Q: The target is Activator of Hsp90 ATPase homologue 1/2-like C-terminal domain-containing protein, from Chloroflexota. Its sequence, possibly one domain of the whole protein: MSSVAVERSIWIAAPRERVWRAITEADQIMRWWGGDHWEISALEVGGQIKFGDPNDLMIARIAALEPPRRFVIEWPPQEQYHSIAMFTSYVLEEENGGTRLTVTETGFESLPDDIRQQRVEQTARGYAQVLESLKAYLERA
The starting binder, a nanobody numbered sequentially along its chain: QVQLQESGGGLVQAGGSLRLSCAVSGILVRLEDMYWYRQAPGKQRELVAIILDNGSTIYADSAKGRFTISRDNTKNTVYLQMDNLKPEDTAVYYCNAFWLRLQYWGQGTQVTVSS

Co-folded model of the target and the binder:
Amino acid sequence: MSSVAVERSIWIAAPRERVWRAITEADQIMRWWGGDHWEISALEVGGQIKFGDPNDLMIARIAALEPPRRFVIEWPPQEQYHSIAMFTSYVLEEENGGTRLTVTETGFESLPDDIRQQRVEQTARGYAQVLESLKAYLERA
Amino acid sequence: QVQLQESGGGLVQAGGSLRLSCAVSGILVRLEDMYWYRQAPGKQRELVAIILDNGSTIYADSAKGRFTISRDNTKNTVYLQMDNLKPEDTAVYYCNAFWLRLQYWGQGTQVTVSS
């Protein structure tokens, strides 16, 4: 089966290192992505990202880390995605005095046919929204 | 950005009815799975009802036949109609959405059923 991915890109008027900190520091992630709780105890491959309900946290893992350019997250099994492995890649490139951030999420080809399109569309809309929030967060005075 | 606000709770006699509402912003209820949970004092939060994006509904055993989840896509609102209420239905009721890897919760609305 062919790979199915969601890809969204955004340009941010901020140095790449500032964007890198915003996507890898738990306190910052909470400000642009949202949610009640984020924790990253060690920023390293295999490191845990705890998130969600403070009384019942989910755990994602850092699948790849190439500071300040590339950050890949493996999401935990979540019932809404039929407990399949899903990955989100963040790639940062310097561009025109700012940063081009590209987000790619993969794994949708493993979803049942009857929900795949919906999950792709939901995810695409979600990343479009949170990337605009990230841009606004980083560009505010 | 995603926000959920419950309303419609209150004090009601056993055998009575209440309709809970959940006003949603930041996502479209017609495109997402939406949930009602409840949490009684000293108990874990438990699922009550689900309305799937395709309109299908799923109920916990304790709710079947008495509760109905529905939505109004034009008002972007989810409802829980609760009939034949019992004292054991006393709880804080929460609206919930799953969106972009996160669960979003409202502040809850108290339902109290007196005997």
All effects discussed here come from computer-predicted structures and the scoring of their binding interfaces, not from measurements. The first candidate carries Phe98Leu/Arg101His, both in CDR3. Is this pair expected to increase the binder's affinity for the target?

A: Yes, an increase is expected. Leu98 keeps Phe98's packing on the target's Gln78, Gln80 and Tyr81. Arg101 formed a salt bridge with Glu105 and packed among Trp33, Trp75, Tyr81 and Met86. His101 hydrogen-bonds to Trp75 and Glu105 and still packs on Trp75, Tyr81 and Met86. Perhaps a smaller, aromatic side chain suits this ring-rich pocket better, though the pair can't be separated. Both swaps join the baseline.

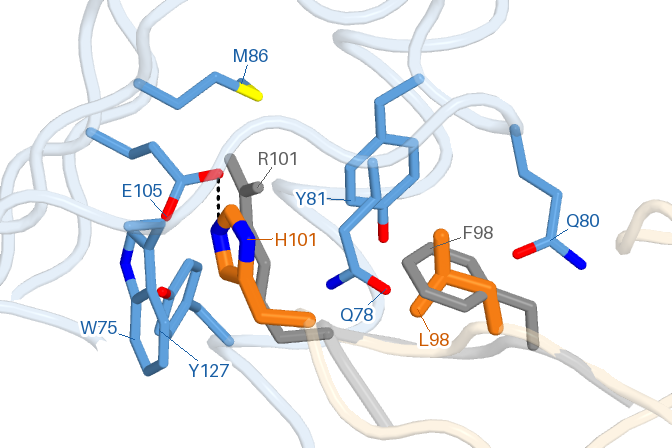
Phe98Leu/Arg101His beside target residues Trp75, Gln78, Gln80, Tyr81, Met86, Glu105 and Tyr127, with the old side chains gray, the new ones orange and the target blue. In every panel, a dashed line is a polar contact in that particular model; the discussion ignores those that don't recur across predictions.

Q: Next, Tyr35Thr in CDR1 with Leu52Glu in CDR2. What does this pair do to the interaction with the target?

A: It is predicted to loosen it. Tyr35 packs on the target's Gln80, and Thr35 hardly reaches it. Leu52 has little contact with Gln118, while Glu52 gains a salt bridge with Arg119. Elsewhere, backbone hydrogen bonds from the binder's Gly26 and Leu31 disappear. The new charge pair may not repay those losses, but the two swaps can't be judged singly. The baseline stays as it was.

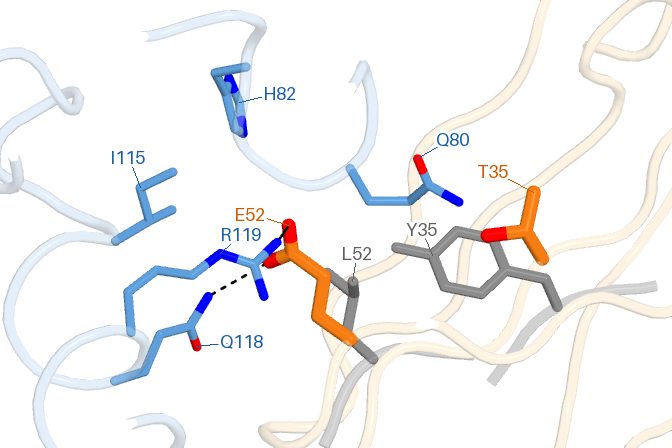
Tyr35Thr/Leu52Glu, with target residues Gln80, His82, Ile115, Gln118 and Arg119.

Q: True or false: Trp99Gln, in CDR3, would boost the binder's affinity for the target?

A: False; affinity is predicted to go down. Trp99 packs on the target's Gly126, Gln129 and Val130. Gln99 swaps all that for one hydrogen bond to Gln129. The likely reason is lost surface: glutamine is smaller and polar, and can't replace a broad aromatic ring against this helix. Trp99 stays.

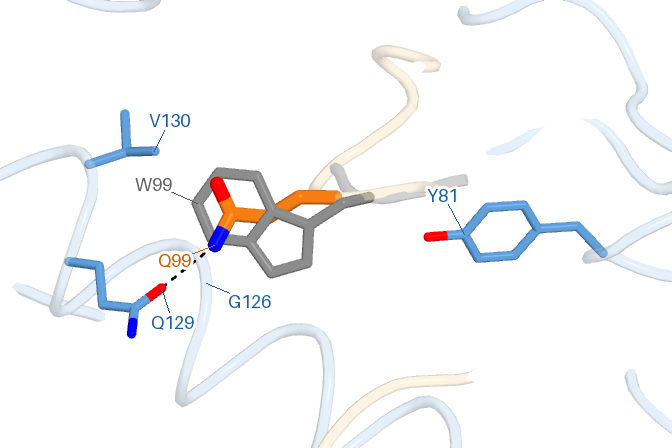
Trp99Gln, with target residues Tyr81, Gly126, Gln129 and Val130.

Q: Imagine a version that differs from the baseline only by Leu52Tyr/Ser56Arg, both in CDR2. How would its affinity compare?

A: Higher than the baseline's, by prediction. Leu52 contributes little and Ser56 has no steady target contact. Tyr52 packs on the target's Ile115 and Gln118, and Arg56 forms a salt bridge with Asp114. The binder's Tyr35 and Tyr37 also gain hydrogen bonds, to the backbone of Gln80 and to Glu79. An aromatic ring and a well-placed positive charge plausibly put an idle edge to work, though the shares of each are unknown. Both swaps are carried forward.

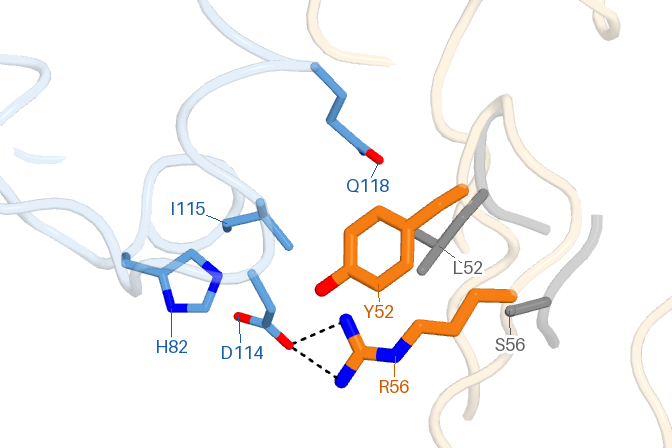
Leu52Tyr/Ser56Arg, with target residues His82, Asp114, Ile115 and Gln118.

Q: Would Ile58Lys, at the end of CDR2, damage the interface between this binder and the target?

A: No, binding likely holds at about the same level. Neither Ile58 nor Lys58 has a steady contact with the target, so a change from greasy to charged has little to act on. The one difference listed is that the binder's Tyr37 no longer packs on Glu79. With no gain predicted, the baseline keeps Ile58.

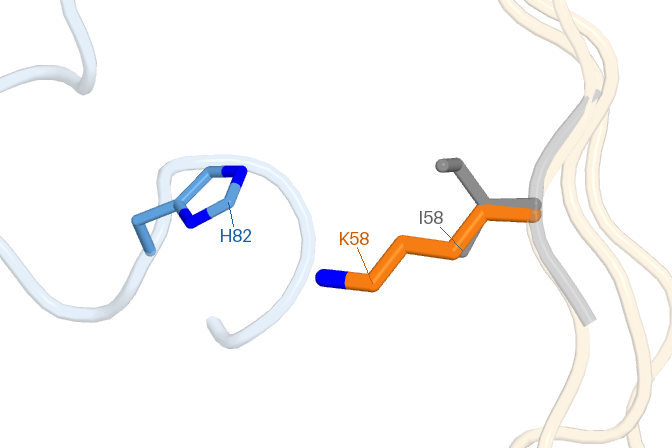
Ile58Lys, with target residue His82.

Q: Now Arg56Ala in CDR2 together with Leu98Arg in CDR3. Is an increase in affinity expected?

A: No; a decrease is expected. Ala56 gives up the salt bridge with the target's Asp114. Arg98 keeps its packing on Gln78 and adds a hydrogen bond there, but loses Gln80 and Tyr81. The binder also shifts in its predicted pose, and its Asp33 loses the salt bridge with Arg119. Removing one charge pair while placing a long, charged side chain where leucine packed is a plausible cause, with the blame shared. Arg56 and Leu98 remain.

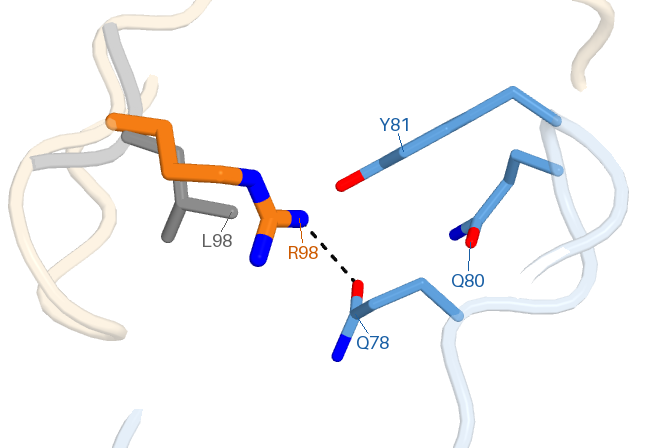
Leu98Arg, with target residues Gln78, Gln80 and Tyr81.

Q: What does Asp53Ser, in CDR2, do to the interaction with the target?

A: It is predicted to tighten it, which may surprise, since Asp53 has a salt bridge with the target's Arg125 as well as contact with Gln122. Ser53 instead hydrogen-bonds to both Gln118 and Gln122. The binder's Leu31 gains a backbone hydrogen bond to Gln122, and Tyr37 now reaches Gln80. A small, neutral, polar side chain may simply suit two neighboring glutamines, although the contacts don't fully settle why it beats a charge pair. Ser53 joins the baseline.

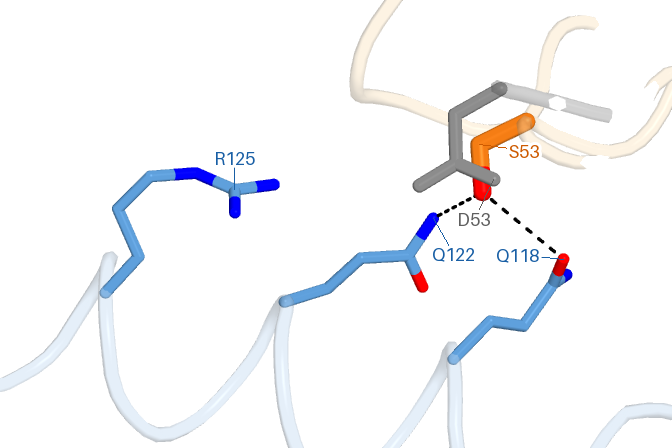
Asp53Ser, with target residues Gln118, Gln122 and Arg125.

Q: True or false: Asp33Arg in CDR1, paired with Ser53Pro in CDR2, would boost affinity?

A: False; affinity is predicted to fall sharply. In the baseline, Asp33 forms a salt bridge with the target's Arg119 and hydrogen bonds to Gln118 and Gln122, the same glutamines Ser53 holds. With the pair changed, the binder settles in a different pose: Arg33 pairs with the target's Asp56, and Pro53 packs on Tyr81. A positive charge would probably be unwelcome beside Arg119, which may help explain the move. The baseline is unchanged.

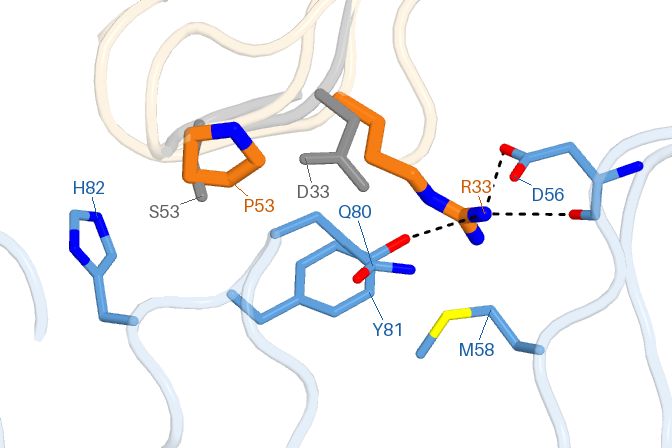
Asp33Arg/Ser53Pro, with the old binder laid onto the new pose and target residues Asp56, Met58, Gln80, Tyr81 and His82.

Q: Imagine the baseline with only Gln103His, late in CDR3. How would its affinity compare?

A: Much lower, by prediction. Gln103 hydrogen-bonds to the target's Gln78 and Gln80; His103 keeps only Gln78. The binder's Tyr35 and Tyr37 also lose hydrogen bonds, to the backbone of Gln80 and to Glu79. A new salt bridge between the binder's Arg45 and the target's Asp53 doesn't make up for it. Histidine's different shape may disturb this polar cluster, but the size of the drop is more than one lost bond readily explains. Gln103 stays.

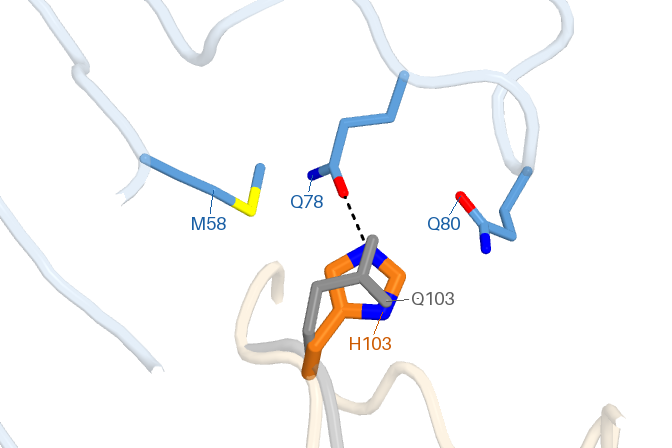
Gln103His, with target residues Met58, Gln78 and Gln80.

Q: Would Asn54Leu, in CDR2, damage the interface?

A: Yes, binding likely suffers. Asn54's side chain hydrogen-bonds to Gln118 and to the backbone of Asp114 on the target, and its own backbone bonds to Gln118 too. Leu54 retains only the packing on Gln118. Leucine's side chain can't hydrogen-bond, so a polar spot probably goes unsatisfied. The baseline keeps Asn54.

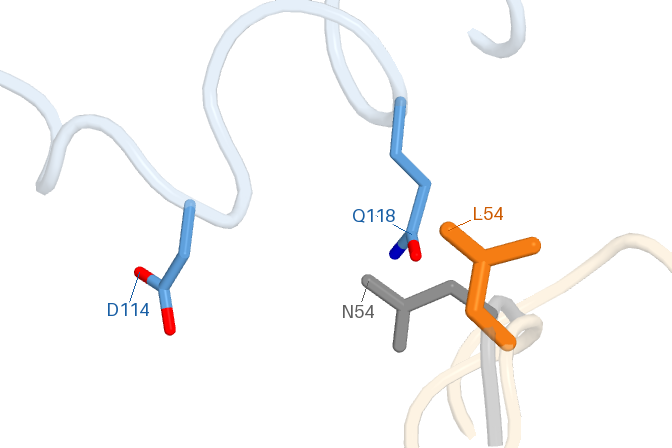
Asn54Leu, with target residues Asp114 and Gln118.

Q: Two CDR1 swaps together: Leu31Lys/Tyr35Gly. Is an increase in affinity expected?

A: No; a large decrease is expected. Lys31 keeps Leu31's backbone hydrogen bonds and its packing on the target's Arg125, but now sets like charge near like. Gly35 has no side chain to replace Tyr35's packing on Gln80 or its hydrogen bond to that residue's backbone. The binder's Tyr37 and Asn54 lose contacts as well. Repulsion and the missing ring are both reasonable suspects, and this pair can't rank them. Neither swap is kept.

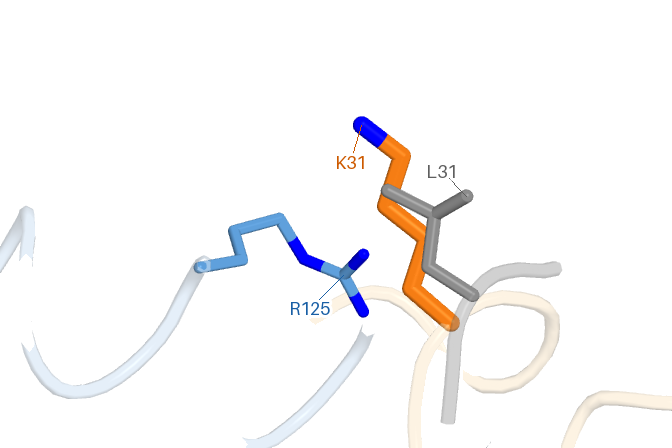
Leu31Lys, with target residue Arg125.

Q: Asp33Tyr in CDR1 comes with Ser53Asn in CDR2. What does that do to the interaction?

A: It is predicted to loosen it badly. The binder adopts a different pose in which neither Tyr33 nor Asn53 has a steady target contact. Gone are Asp33's salt bridge with Arg119 and the hydrogen bonds that both original residues make to Gln118 and Gln122. Losing the negative charge opposite Arg119 is a likely contributor, but Asn53 may share the blame. The baseline stands.

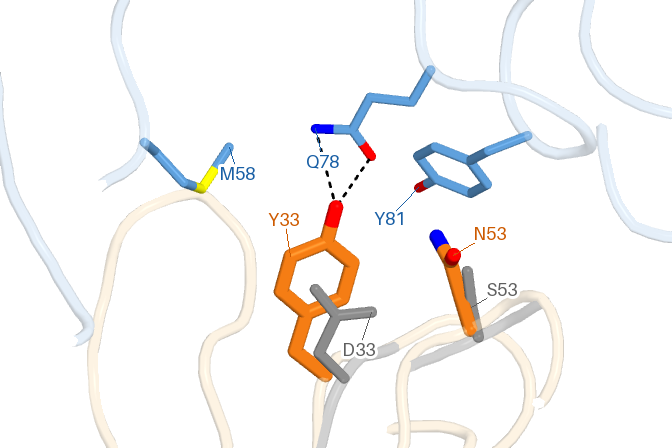
Asp33Tyr/Ser53Asn, with the old binder laid onto the new pose and target residues Met58, Gln78 and Tyr81.

Q: True or false: Ser53Thr alone would boost affinity?

A: False; affinity is predicted to stay about level. Thr53 keeps the hydrogen bond to the target's Gln118 but not the one to Gln122. Threonine has the same hydroxyl group with one extra methyl, which probably explains why so little changes. Ser53 remains in the baseline.

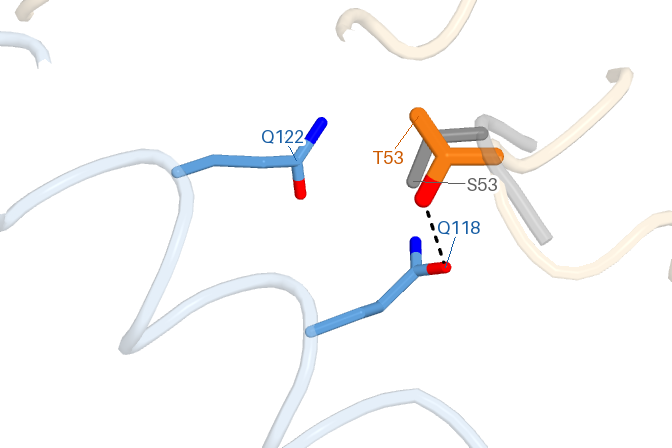
Ser53Thr, with target residues Gln118 and Gln122.

Q: Imagine the baseline with only Asp33Gln, in CDR1. How would its affinity compare?

A: Far lower, by prediction. Gln33 still hydrogen-bonds to and packs on the target's Arg119, but the salt bridge is gone, as are the bonds to Gln118 and Gln122. Ser53 also loses its bond to Gln122. Glutamine is polar but uncharged, so the missing negative charge is the likeliest reason. Here position 33 is changed alone, so the loss traces to this swap. Asp33 stays.

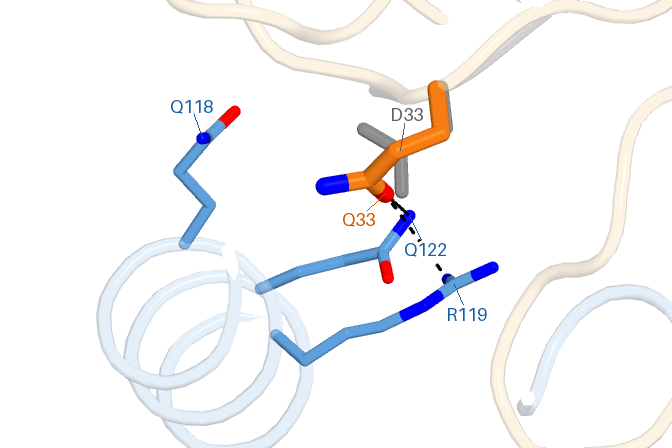
Asp33Gln, with target residues Gln118, Arg119 and Gln122.

Q: Would Tyr35Leu in CDR1 with Tyr52Pro in CDR2 damage the interface?

A: Yes, binding likely suffers heavily. Leu35 scarcely meets the target's Gln80, which Tyr35 both packs against and hydrogen-bonds through its backbone. Pro52 packs on Gln118 but loses Tyr52's hydrogen bond to His82 and packing on Ile115. The pose shifts, and the binder's Leu31 lets go of Gln122 and Arg125. Neither replacement has a hydroxyl or an aromatic ring, a plausible shared cause. Both tyrosines stay.

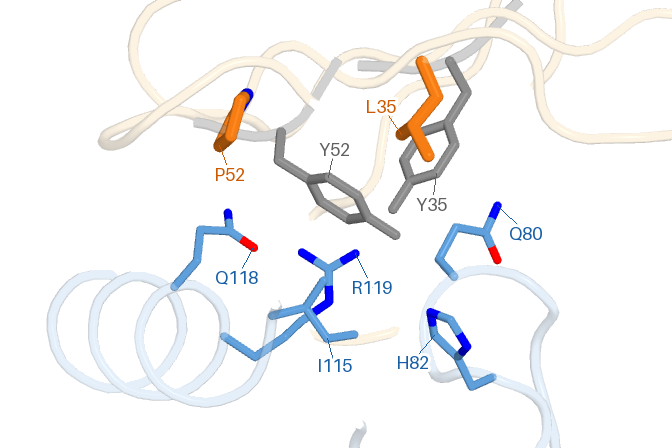
Tyr35Leu/Tyr52Pro, with target residues Gln80, His82, Ile115, Gln118 and Arg119.

Q: Leu100Phe, in the middle of CDR3: is it expected to increase affinity?

A: No; a decrease is expected. The contacts don't show why. Phe100 still packs on the target's Trp33, Thr123, Gly126, Tyr127 and Val130, and even gains a backbone hydrogen bond to Trp33. Perhaps the bulkier ring fits this enclosed spot less comfortably, but that is a guess from size alone. Leu100 stays.

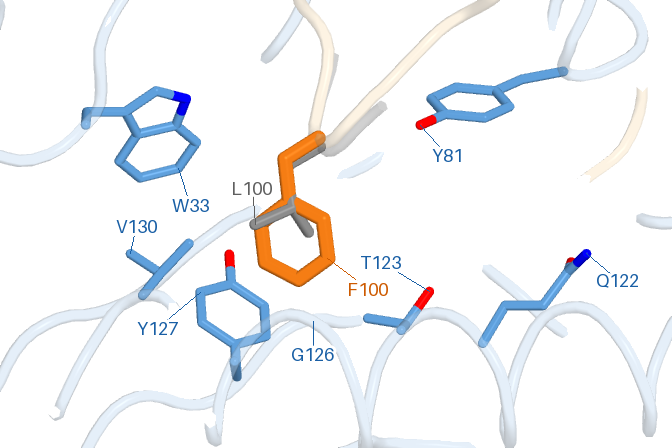
Leu100Phe, with target residues Trp33, Tyr81, Gln122, Thr123, Gly126, Tyr127 and Val130.

Q: Which design is best overall, then?

A: The baseline that took on Asp53Ser. It differs from the starting binder by Phe98Leu, Arg101His, Leu52Tyr, Ser56Arg and Asp53Ser, and is predicted to bind far more strongly. Its sequence: QVQLQESGGGLVQAGGSLRLSCAVSGILVRLEDMYWYRQAPGKQRELVAIIYSNGRTIYADSAKGRFTISRDNTKNTVYLQMDNLKPEDTAVYYCNALWLHLQYWGQGTQVTVSS

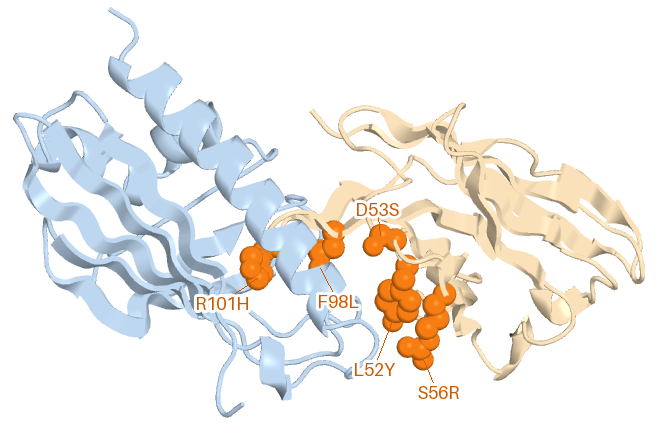
The whole final complex, with the target pale blue, the binder pale orange and the side chains that differ from the start shown as orange spheres.

Q: What does this target want from a binder?

A: The predictions favor a greasy CDR3 center flanked by precise polar contacts. Leu100 sits among Trp33, Thr123, Gly126, Tyr127 and Val130, where leucine outdoes phenylalanine. Trp99 supplies aromatic surface that glutamine can't. Leu98 and His101 are favored as a pair, and Gln103 is worth keeping for Gln78 and Gln80.

In CDR1, position 33 wants a negative charge facing Arg119: glutamine alone costs a great deal, and arginine and tyrosine fare badly in pairs. Tyr35 looks valuable at Gln80, though it was only ever changed alongside another residue.

In CDR2, position 53 favors a small hydroxyl side chain, serine or threonine, over aspartate. Asn54 should stay polar. Tyr52 and Arg56 help as a pair, with Arg56 facing Asp114, but their separate worth is unproven. Position 58 tolerates change.

The things to avoid are losing the charge at 33, trading Asn54 for a greasy side chain, and, more tentatively, adding positive charge near Arg119 and Arg125. A new salt bridge is no guarantee either: several weaker candidates gained one while losing contacts elsewhere.